Shaping a nanobody against a bacterial MazG domain protein

The target was a bacterial protein containing the putative catalytic core domain of the NTP pyrophosphohydrolase MazG. Its site was a largely helical surface, edged by loops, where acidic side chains lay among aromatic and small nonpolar ones.

Target sequence: MKKFDSNYKLLEDMYRDGYFPNFLVDKVKNLVQEVITLLETGERDLENIQRKFDEMTLAINDLEEEFEENDSELETAARESIGETVAYILEWFDIDIDVETAISEREW

Starting nanobody sequence: DVQLQASGGGSVQAGGSLRLSCVASQNISDFFFFGWYRQVPGSQRERVALISRYNIDYAGSVEGRFTISRDNAKNSIYLQMNNLKPEDSAVYYCRAQSSNAYWGQGTQVTVSS

The two are predicted to dock like this:
């Protein structure tokens, strides 16, 4: 089974940007990690993988209120950081789903 | 529209070297990462090298022999291929990823024993 790249820094642009509270970025990172964990088990069924990305994306949507309560929001910079992270995960594991499809349930 | 132009292929004897180049039509700093792939007729494409902001990764079959690099000033990605083996013979493609994926046209590498 293939392990994810231990040198890749998940969501680094969000962590570097003081506009995003670190404890909330941690919640996004944990949701992304759940997808990585599934892929590390060797899951190859694209429908199952897409459902897992949908779960991740919908859970990130639910964090929007918490970002707003902390004087932040999921906006263009967050979208790009999450999108880059998702694109790298897809590339690393050779998953034939494009980034736009993987996170198509996003409201951010 | 993004265009990627791959070049540098050719024929060499086993043990030889080649340097592949991929020139992008726009600033390569705009992309999340780049890769080099190769394909032998009748087989799936395989990624041989990946370069991102944080890391460089190689397929096990080429590690220690191939080096991926980038030159932002020339909008170019390179693959230095040393100690070439007949099993390295393939069409090589460069790939760039942003919100979309882009592929160059292939360049043939032929390694004779």
């Amino acid at each position: 089974m293939k392990k994810f790249d231990s040198n890749y820094k998940l969501l680094e642009d969000m962590y570097r940007d003081g506009y995003f509270p670190n404890f909330l970025v941690d919640k996004v990172k944990n949701l992304v990690q759940e997808v990585i964990t599934l892929l590390e088990t060797g899951e190859r069924d694209l429908e199952n993988i897409q459902r897992k990305f949908d779960e991740m994306t919908l859970a990130i949507n639910d964090l929007e209120e918490e970002f707003e309560e902390n004087d932040s929001e999921l906006e263009t910079a967050a979208r790009e950081s999450i999108g880059e992270t998702v694109a790298y995960i897809l590339e690393w594991f050779d998953i034939d789903i494009d980034v736009e499809t993987a996170i198509s349930e996003r409201e951010w | 529209d993004v265009q990627l132009q791959a070049s540098g292929g050719g024929s060499v004897q086993a043990g030889g070297s080649l340097r592949l180049s991929c020139v992008a039509s726009q600033n390569i700093s705009d992309f999340f990462f780049f890769g080099w792939y190769r394909q032998v007729p009748g087989s799936q494409r395989e990624r041989v090298a990946l370069i991102s902001r944080y890391n460089i990764d190689y397929a096990g079959s080429v590690e220690g022999r191939f080096t991926i690099s980038r030159d932002n000033a020339k909008n170019s990605i390179y693959l230095q291929m040393n100690n070439l083996k007949p099993e390295d013979s393939a069409v090589y493609y460069c790939r760039a990823q942003s919100s979309n994926a882009y592929w160059g046209q292939g360049t043939q590498v032929t390694v004779s024993s």

All structures were predicted, and every binding verdict was computed from their interfaces rather than measured. Residues are numbered sequentially along each chain, not by an antibody scheme.

In the starting model, the binder's CDR1 lay against the target helix bearing Glu84, Ala87, Tyr88 and Glu91, while CDR2 reached the target's N-terminal region. The binder's Tyr37, Arg47 and Arg95 converged on target Glu91. Each candidate was made from the running best, initially this design, and compared with it.

1. The first candidate had threonine in place of Arg95, a CDR3 residue that lay against target Glu91 and formed a salt bridge with it. With this substitution, the predicted verdict for binding was severe impairment. Thr95 made no lasting contact, and the binder's Arg47 lost its salt bridge to target Asp94. A short, neutral side chain probably could neither reach Glu91 nor offset its charge.

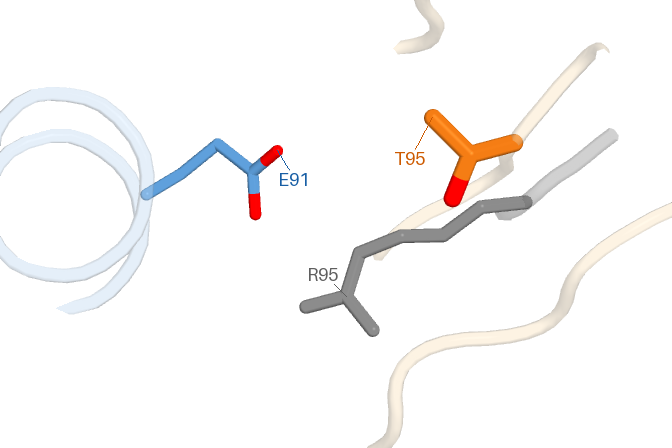
Threonine (orange) in place of Arg95 (gray), with target Glu91 (blue). In every panel, a dashed line is a polar contact in that particular model; only those that persist from model to model count as bonds in the text.

2. Tyrosine was tried in place of Gln97, which rested on target Ala87 from CDR3. The computed effect on binding was negative. Tyr97 left Ala87 to lie against target Glu91 and hydrogen-bond to it. That glutamate already had polar partners, so the added hydroxyl may have competed with them.

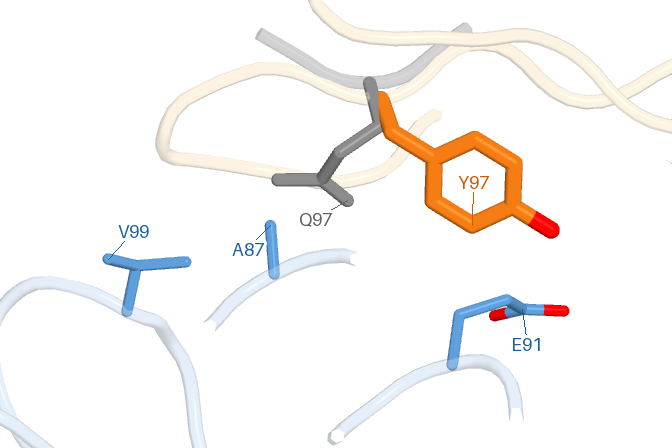
Tyrosine in place of Gln97, with target Ala87, Glu91 and Val99.

3. This candidate carried tyrosine in place of Phe33, whose ring in CDR1 sat against target Ala87, Tyr88 and Glu91. Its predicted affinity was far lower than that of the running best. The binder could not be placed reliably, so no new contacts could be read. Possibly the ring occupied a snug space with no room for a hydroxyl.

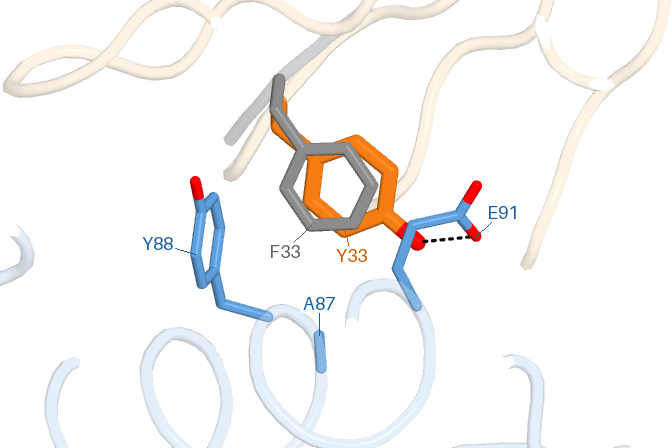
Tyrosine in place of Phe33, with target Ala87, Tyr88 and Glu91.

4. Histidine was put in place of Ser52, a CDR2 residue touching target Tyr88. According to the prediction, this made the binder worse at holding the target. His52 met target Tyr8 and Tyr88 and hydrogen-bonded to Glu84, while the binder's Tyr54 left target Tyr8 and Lys9. Despite its new contacts, the imidazole ring may have been too bulky for this position.

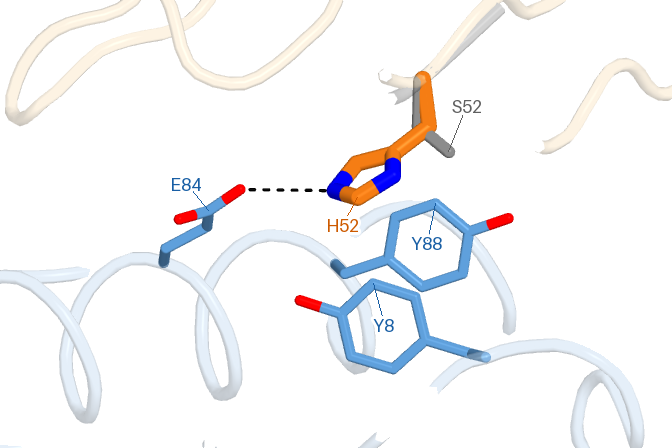
Histidine in place of Ser52, with target Tyr8, Glu84 and Tyr88.

5. Glutamate went in place of Ile56, a CDR2 residue with no persistent target contact. The variant was predicted to bind more avidly than the running best, and the substitution was carried forward. Glu56 made no persistent contact either, so the contacts did not explain the gain.

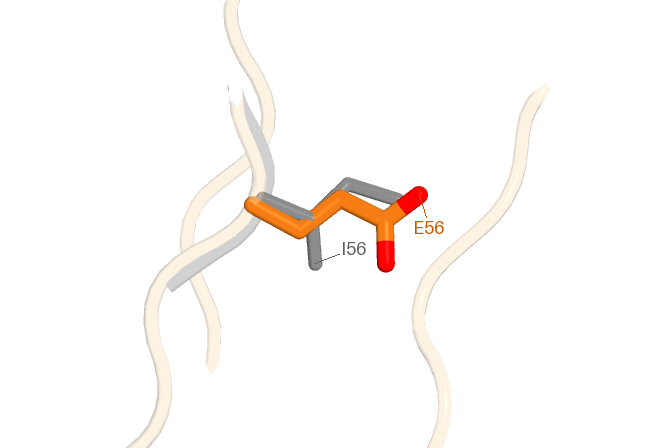
Glutamate in place of Ile56, with no target residue near enough to be drawn.

6. Alanine was tried in place of Ser52, which now touched target Tyr8 and Tyr88. The modelled verdict was essentially no change, and serine stayed. Ala52 kept the contact with Tyr88, suggesting that a small side chain sufficed and that the serine hydroxyl contributed little.

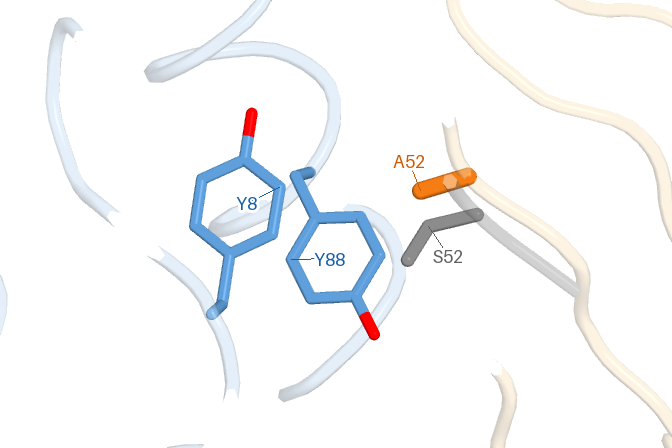
Alanine in place of Ser52, with target Tyr8 and Tyr88.

7. CDR2 received glutamate in place of Leu50, leucine in place of Tyr54, phenylalanine in place of Asn55 and asparagine in place of Asp57. On the target, Leu50 had touched Tyr88 and Glu91; Tyr54 had touched Tyr8, Lys9 and Glu12; Asn55 had met Asp5 and Asn7; and Asp57 had rested on Trp92. The predicted effect was strongly negative. The binder shifted to a different pose, with Glu50 bridging to target Lys27 but close to the like charge of Glu66. Leu54 and Phe55 lay around target Asn30, and Asn57 against target Phe23. In the original pose, Glu50 might have repelled target Glu91, but no substitution could be blamed alone.

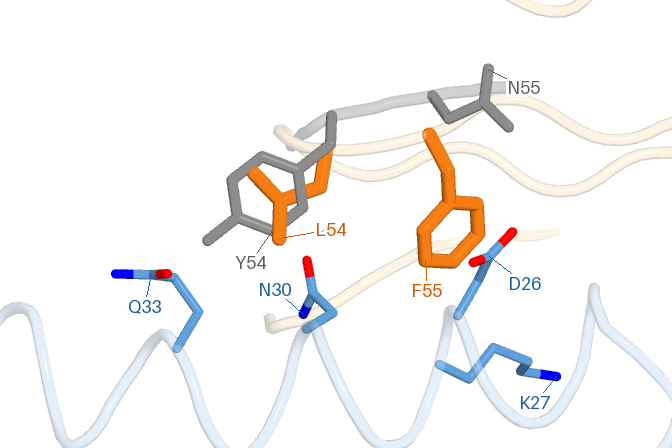
Leucine in place of Tyr54 and phenylalanine in place of Asn55, with the earlier binder overlaid on the candidate's pose and target Asp26, Lys27, Asn30 and Gln33 drawn.

8. Serine was put in place of Phe33, the ring against target Ala87, Tyr88 and Glu91. Computed affinity fell far below that of the running best, and no dependable pose emerged. Since tyrosine had also fared badly, the site seemed to need both the bulk and the nonpolar tip of phenylalanine.

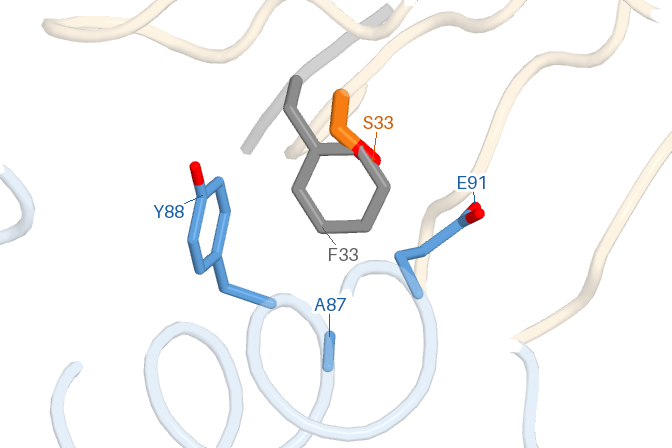
Serine in place of Phe33, with target Ala87, Tyr88 and Glu91.

9. This candidate had tryptophan in place of Ser99, a CDR3 residue that only grazed the target's Val99. According to the prediction, the binder became better at holding the target, and the substitution joined Glu56 in the running best. Trp99 spread across target Arg79, Glu80, Gly83, Val99, Glu100 and Ile103, and hydrogen-bonded to Glu80. Glycine leaves a hollow on a helix surface, and the broad indole probably covered this hollow and adjoining nonpolar surface beyond serine's reach.

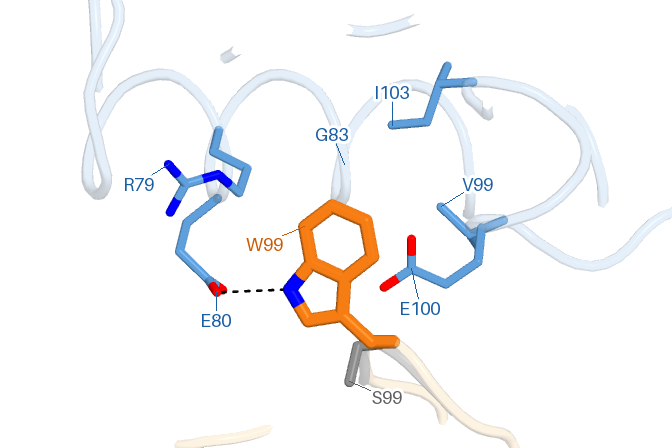
Tryptophan in place of Ser99, with target Arg79, Glu80, Gly83, Val99, Glu100 and Ile103.

10. Tryptophan in place of Phe33 was combined with methionine in place of Leu50, phenylalanine in place of Tyr54 and arginine in place of Asn55. Phe33 and Leu50 had shared target Tyr88 and Glu91, while Tyr54 and Asn55 had engaged the target's N-terminal region. The variant was expected to bind far less avidly than the running best. Arg55 formed a salt bridge with target Asp5, and Phe54 met target Glu12, Asp13 and Arg16. However, Trp33 retained only Glu91, Met50 scarcely reached Tyr88, and the binder's Arg47 lost its packing and backbone hydrogen bond with Glu91. These central losses probably outweighed the peripheral gains, although individual effects could not be separated.

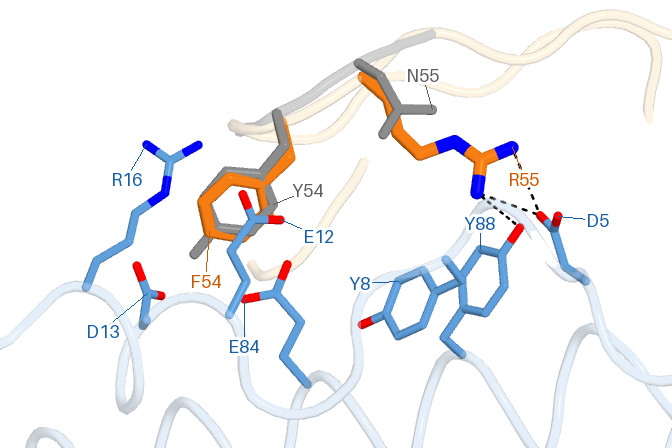
Phenylalanine in place of Tyr54 and arginine in place of Asn55, with the earlier binder overlaid on the candidate's pose near target Asp5, Glu12, Asp13, Arg16 and Tyr88.

11. The next candidate had leucine in place of Phe32, asparagine in place of Leu50, tryptophan in place of Tyr54 and methionine in place of Trp99. Phe32 had covered target Gly83, Glu84 and Ala87, and the others the target patches around Tyr88, Glu12 and Ile103, respectively. The computed verdict was severe impairment. No credible arrangement of the complex was found. Several packing surfaces had changed together, so the cause remained unresolved.

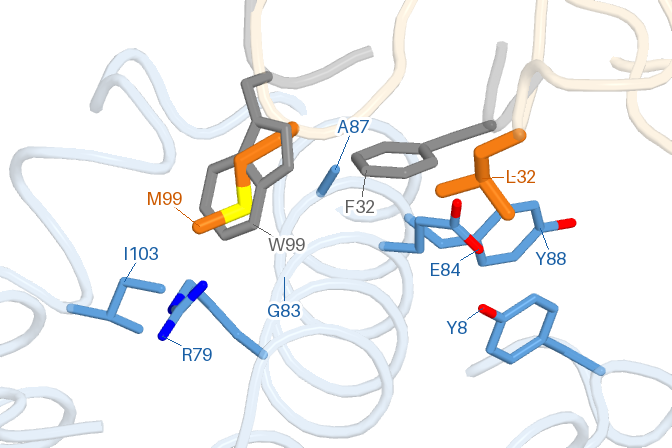
Methionine in place of Trp99 and leucine in place of Phe32, with target residues including Arg79, Gly83, Glu84, Ala87 and Ile103.

12. Arginine in place of Phe32 came with tryptophan in place of Tyr54, lysine in place of Asn55 and aspartate in place of Trp99. Phe32 and Trp99 had shared target Gly83, Tyr54 had touched target Tyr8, Lys9 and Glu12, and Asn55 had hydrogen-bonded to target Asp5. The modelled effect was strongly negative, and the binder's position was uncertain. Exchanging aromatic rings for charges plausibly cost packing, though this combination could not establish that.

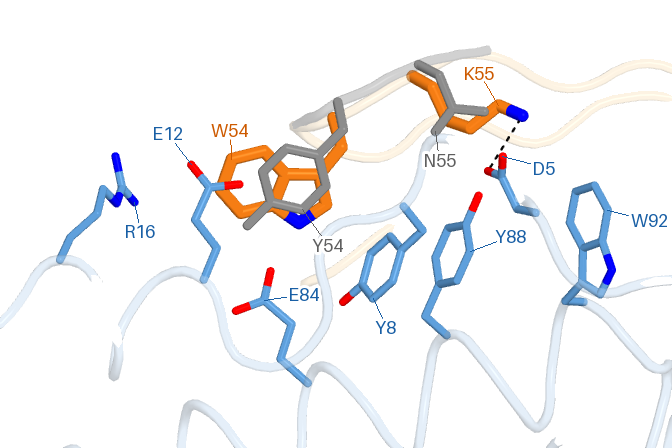
Lysine in place of Asn55 and tryptophan in place of Tyr54, with target residues including Asp5, Tyr8, Glu12 and Arg16.

13. Threonine was tried in place of Phe32, the CDR1 ring over target Gly83, Glu84 and Ala87. Predicted affinity was far lower than that of the running best. Thr32 hydrogen-bonded to Glu84 and touched target Tyr88 but gave up Gly83 and Ala87, and the binder's Arg53 lost its salt bridge to Glu84. A hydrogen bond apparently could not make up for a ring lying over these small residues.

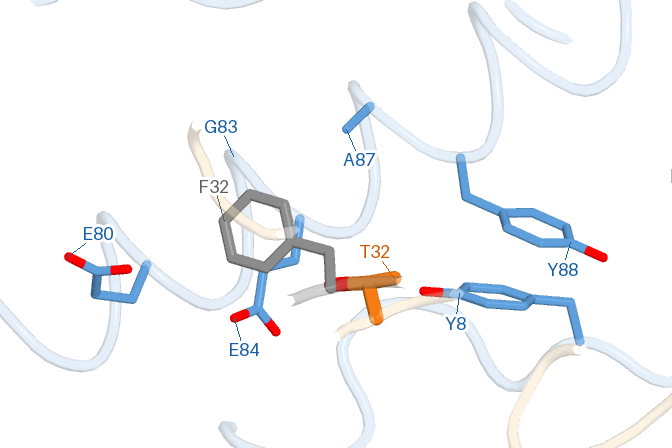
Threonine in place of Phe32, with target residues including Gly83, Glu84, Ala87 and Tyr88.

14. Methionine went in place of Asp57, which leaned on target Trp92. According to the prediction, the binder was no better or worse at holding the target, and aspartate stayed. Met57 touched the same tryptophan, suggesting that this contact did not depend on a negative charge.

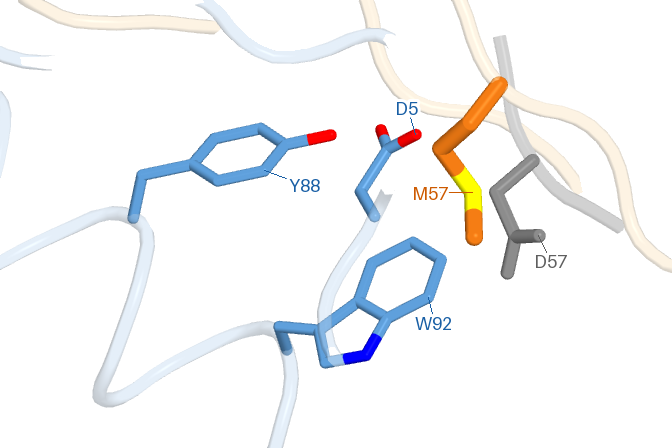
Methionine in place of Asp57, with target Asp5, Tyr88 and Trp92.

15. This candidate combined tryptophan in place of Phe32, lysine in place of Arg53, alanine in place of Asp57 and phenylalanine in place of Gln97. On the target, Phe32 had covered Gly83, Glu84 and Ala87; Arg53 had bridged to Asp13 and Glu84; Asp57 had touched Trp92; and Gln97 had only brushed Ala87 and Val99. The variant was predicted to bind more avidly than the running best, and all four substitutions were kept. Trp32 preserved the old ring's contacts, extended to target Glu80 and Val99, and hydrogen-bonded to Glu80. Lys53 bridged only to Asp13, Ala57 still touched Trp92, and Phe97 lay against target Glu91 without the hydroxyl that tyrosine had brought. The binder's Arg47 and Tyr54 gained hydrogen bonds to the Trp92 backbone and Asp13, respectively. Broader aromatic coverage may have helped, but the credit belonged to the set.

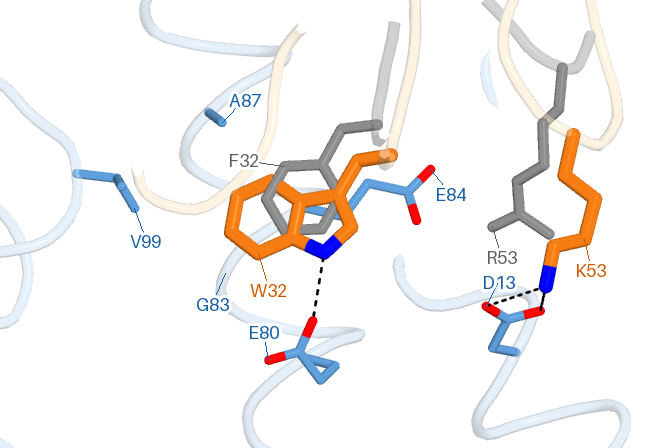
Tryptophan in place of Phe32 and lysine in place of Arg53, with target Asp13, Glu80, Gly83, Glu84, Ala87 and Val99.

16. Methionine was put in place of Leu50, which now contacted target Tyr88, Glu91 and Trp92. The predicted verdict was no appreciable change, and leucine stayed. Met50 held Tyr88 and Glu91 but not Trp92, so a similarly sized nonpolar chain seemed adequate. This substitution alone was therefore unlikely to explain the outcome of candidate 10.

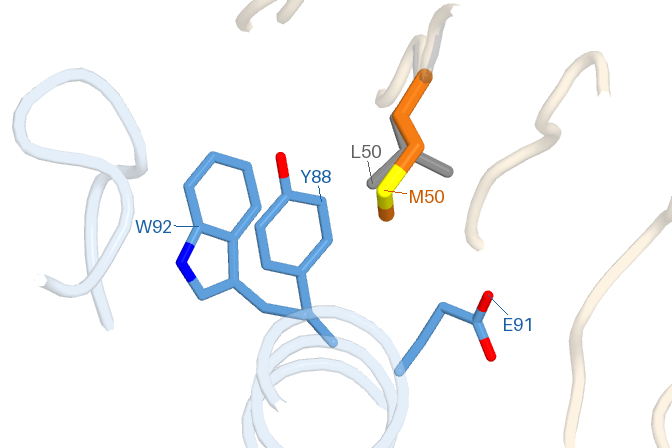
Methionine in place of Leu50, with target Tyr88, Glu91 and Trp92.

17. Threonine was tried in place of Ser52, by now only skimming target Tyr8 and Glu84. The computed effect on binding was neutral, and serine was retained. Thr52 settled against target Tyr8 and Tyr88, while the binder's Trp32 lost contact with target Val99. The extra methyl group apparently fitted without net benefit.

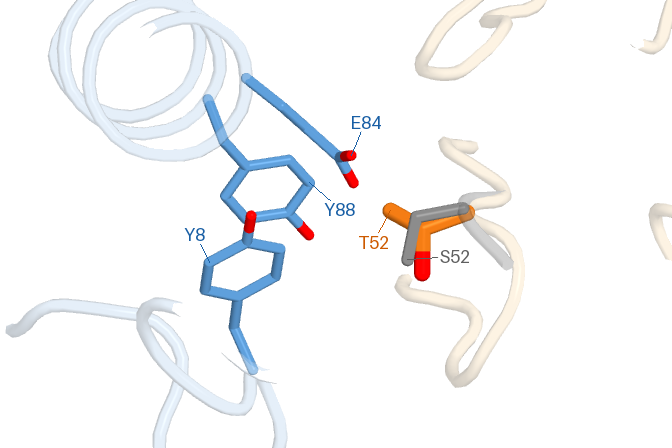
Threonine in place of Ser52, with target Tyr8, Glu84 and Tyr88.

18. Asparagine went in place of Ser52, with its faint contacts to target Tyr8 and Glu84. Modelled affinity was about the same as that of the running best, which stood. Asn52 hydrogen-bonded to Glu84, and the binder's Asn55 traded its hydrogen bond to target Asp5 for one to the backbone of target Asn7. As with histidine, bonding to Glu84 brought no gain, though the smaller amide seemed easier to accommodate.

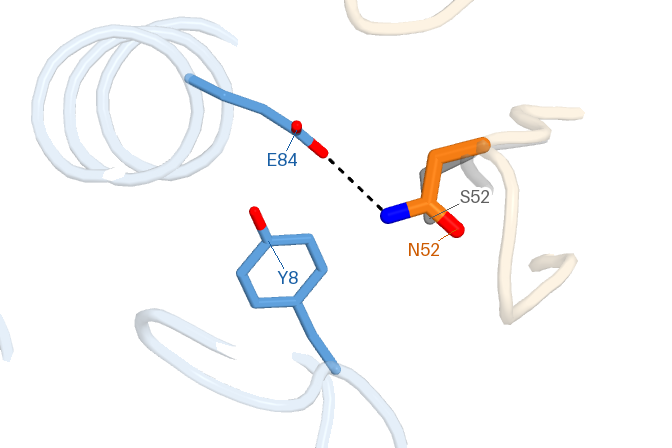
Asparagine in place of Ser52, with target Tyr8 and Glu84.

The best design overall was candidate 15, which differed from the start by Trp32, Lys53, Glu56, Ala57, Phe97 and Trp99. Its interface was modelled with confidence, and it was predicted to bind far better than the starting nanobody.

Final sequence: DVQLQASGGGSVQAGGSLRLSCVASQNISDFWFFGWYRQVPGSQRERVALISKYNEAYAGSVEGRFTISRDNAKNSIYLQMNNLKPEDSAVYYCRAFSWNAYWGQGTQVTVSS

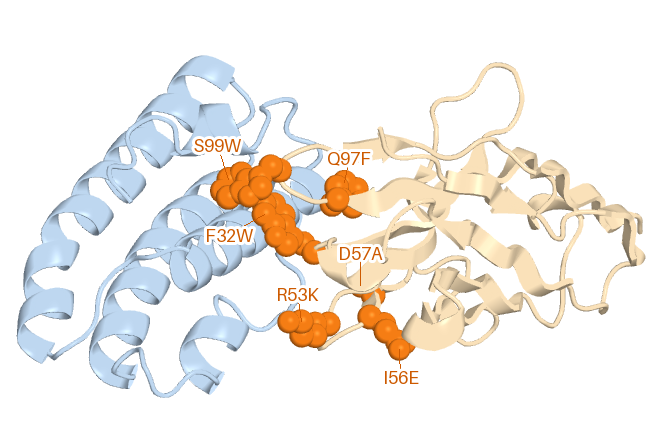
The whole final complex, with the target pale blue, the binder pale orange and the side chains that differ from the start as orange spheres.

The predictions favored a binder that laid aromatic rings over the target surface around Gly83 and Ala87: phenylalanine at binder position 33, tryptophan at 99 and a large ring at 32. They also favored arginine at 95, which joined the binder's Tyr37 and Arg47 around target Glu91, although those two were never varied. Binder position 50 suited leucine or methionine against target Tyr88. At the edge, the binder's Lys53 and Tyr54 paired with target Asp13, and Asn55 with target Asp5, but none was tested alone, nor was Phe97. Glutamate at binder position 56 helped for no evident reason, while 52 tolerated small side chains and 57 varied ones. The predictions argued against tyrosine or serine at 33, threonine at 32 or 95, histidine at 52, tyrosine at 97, and combinations that sacrificed central nonpolar packing for polar or charged contacts.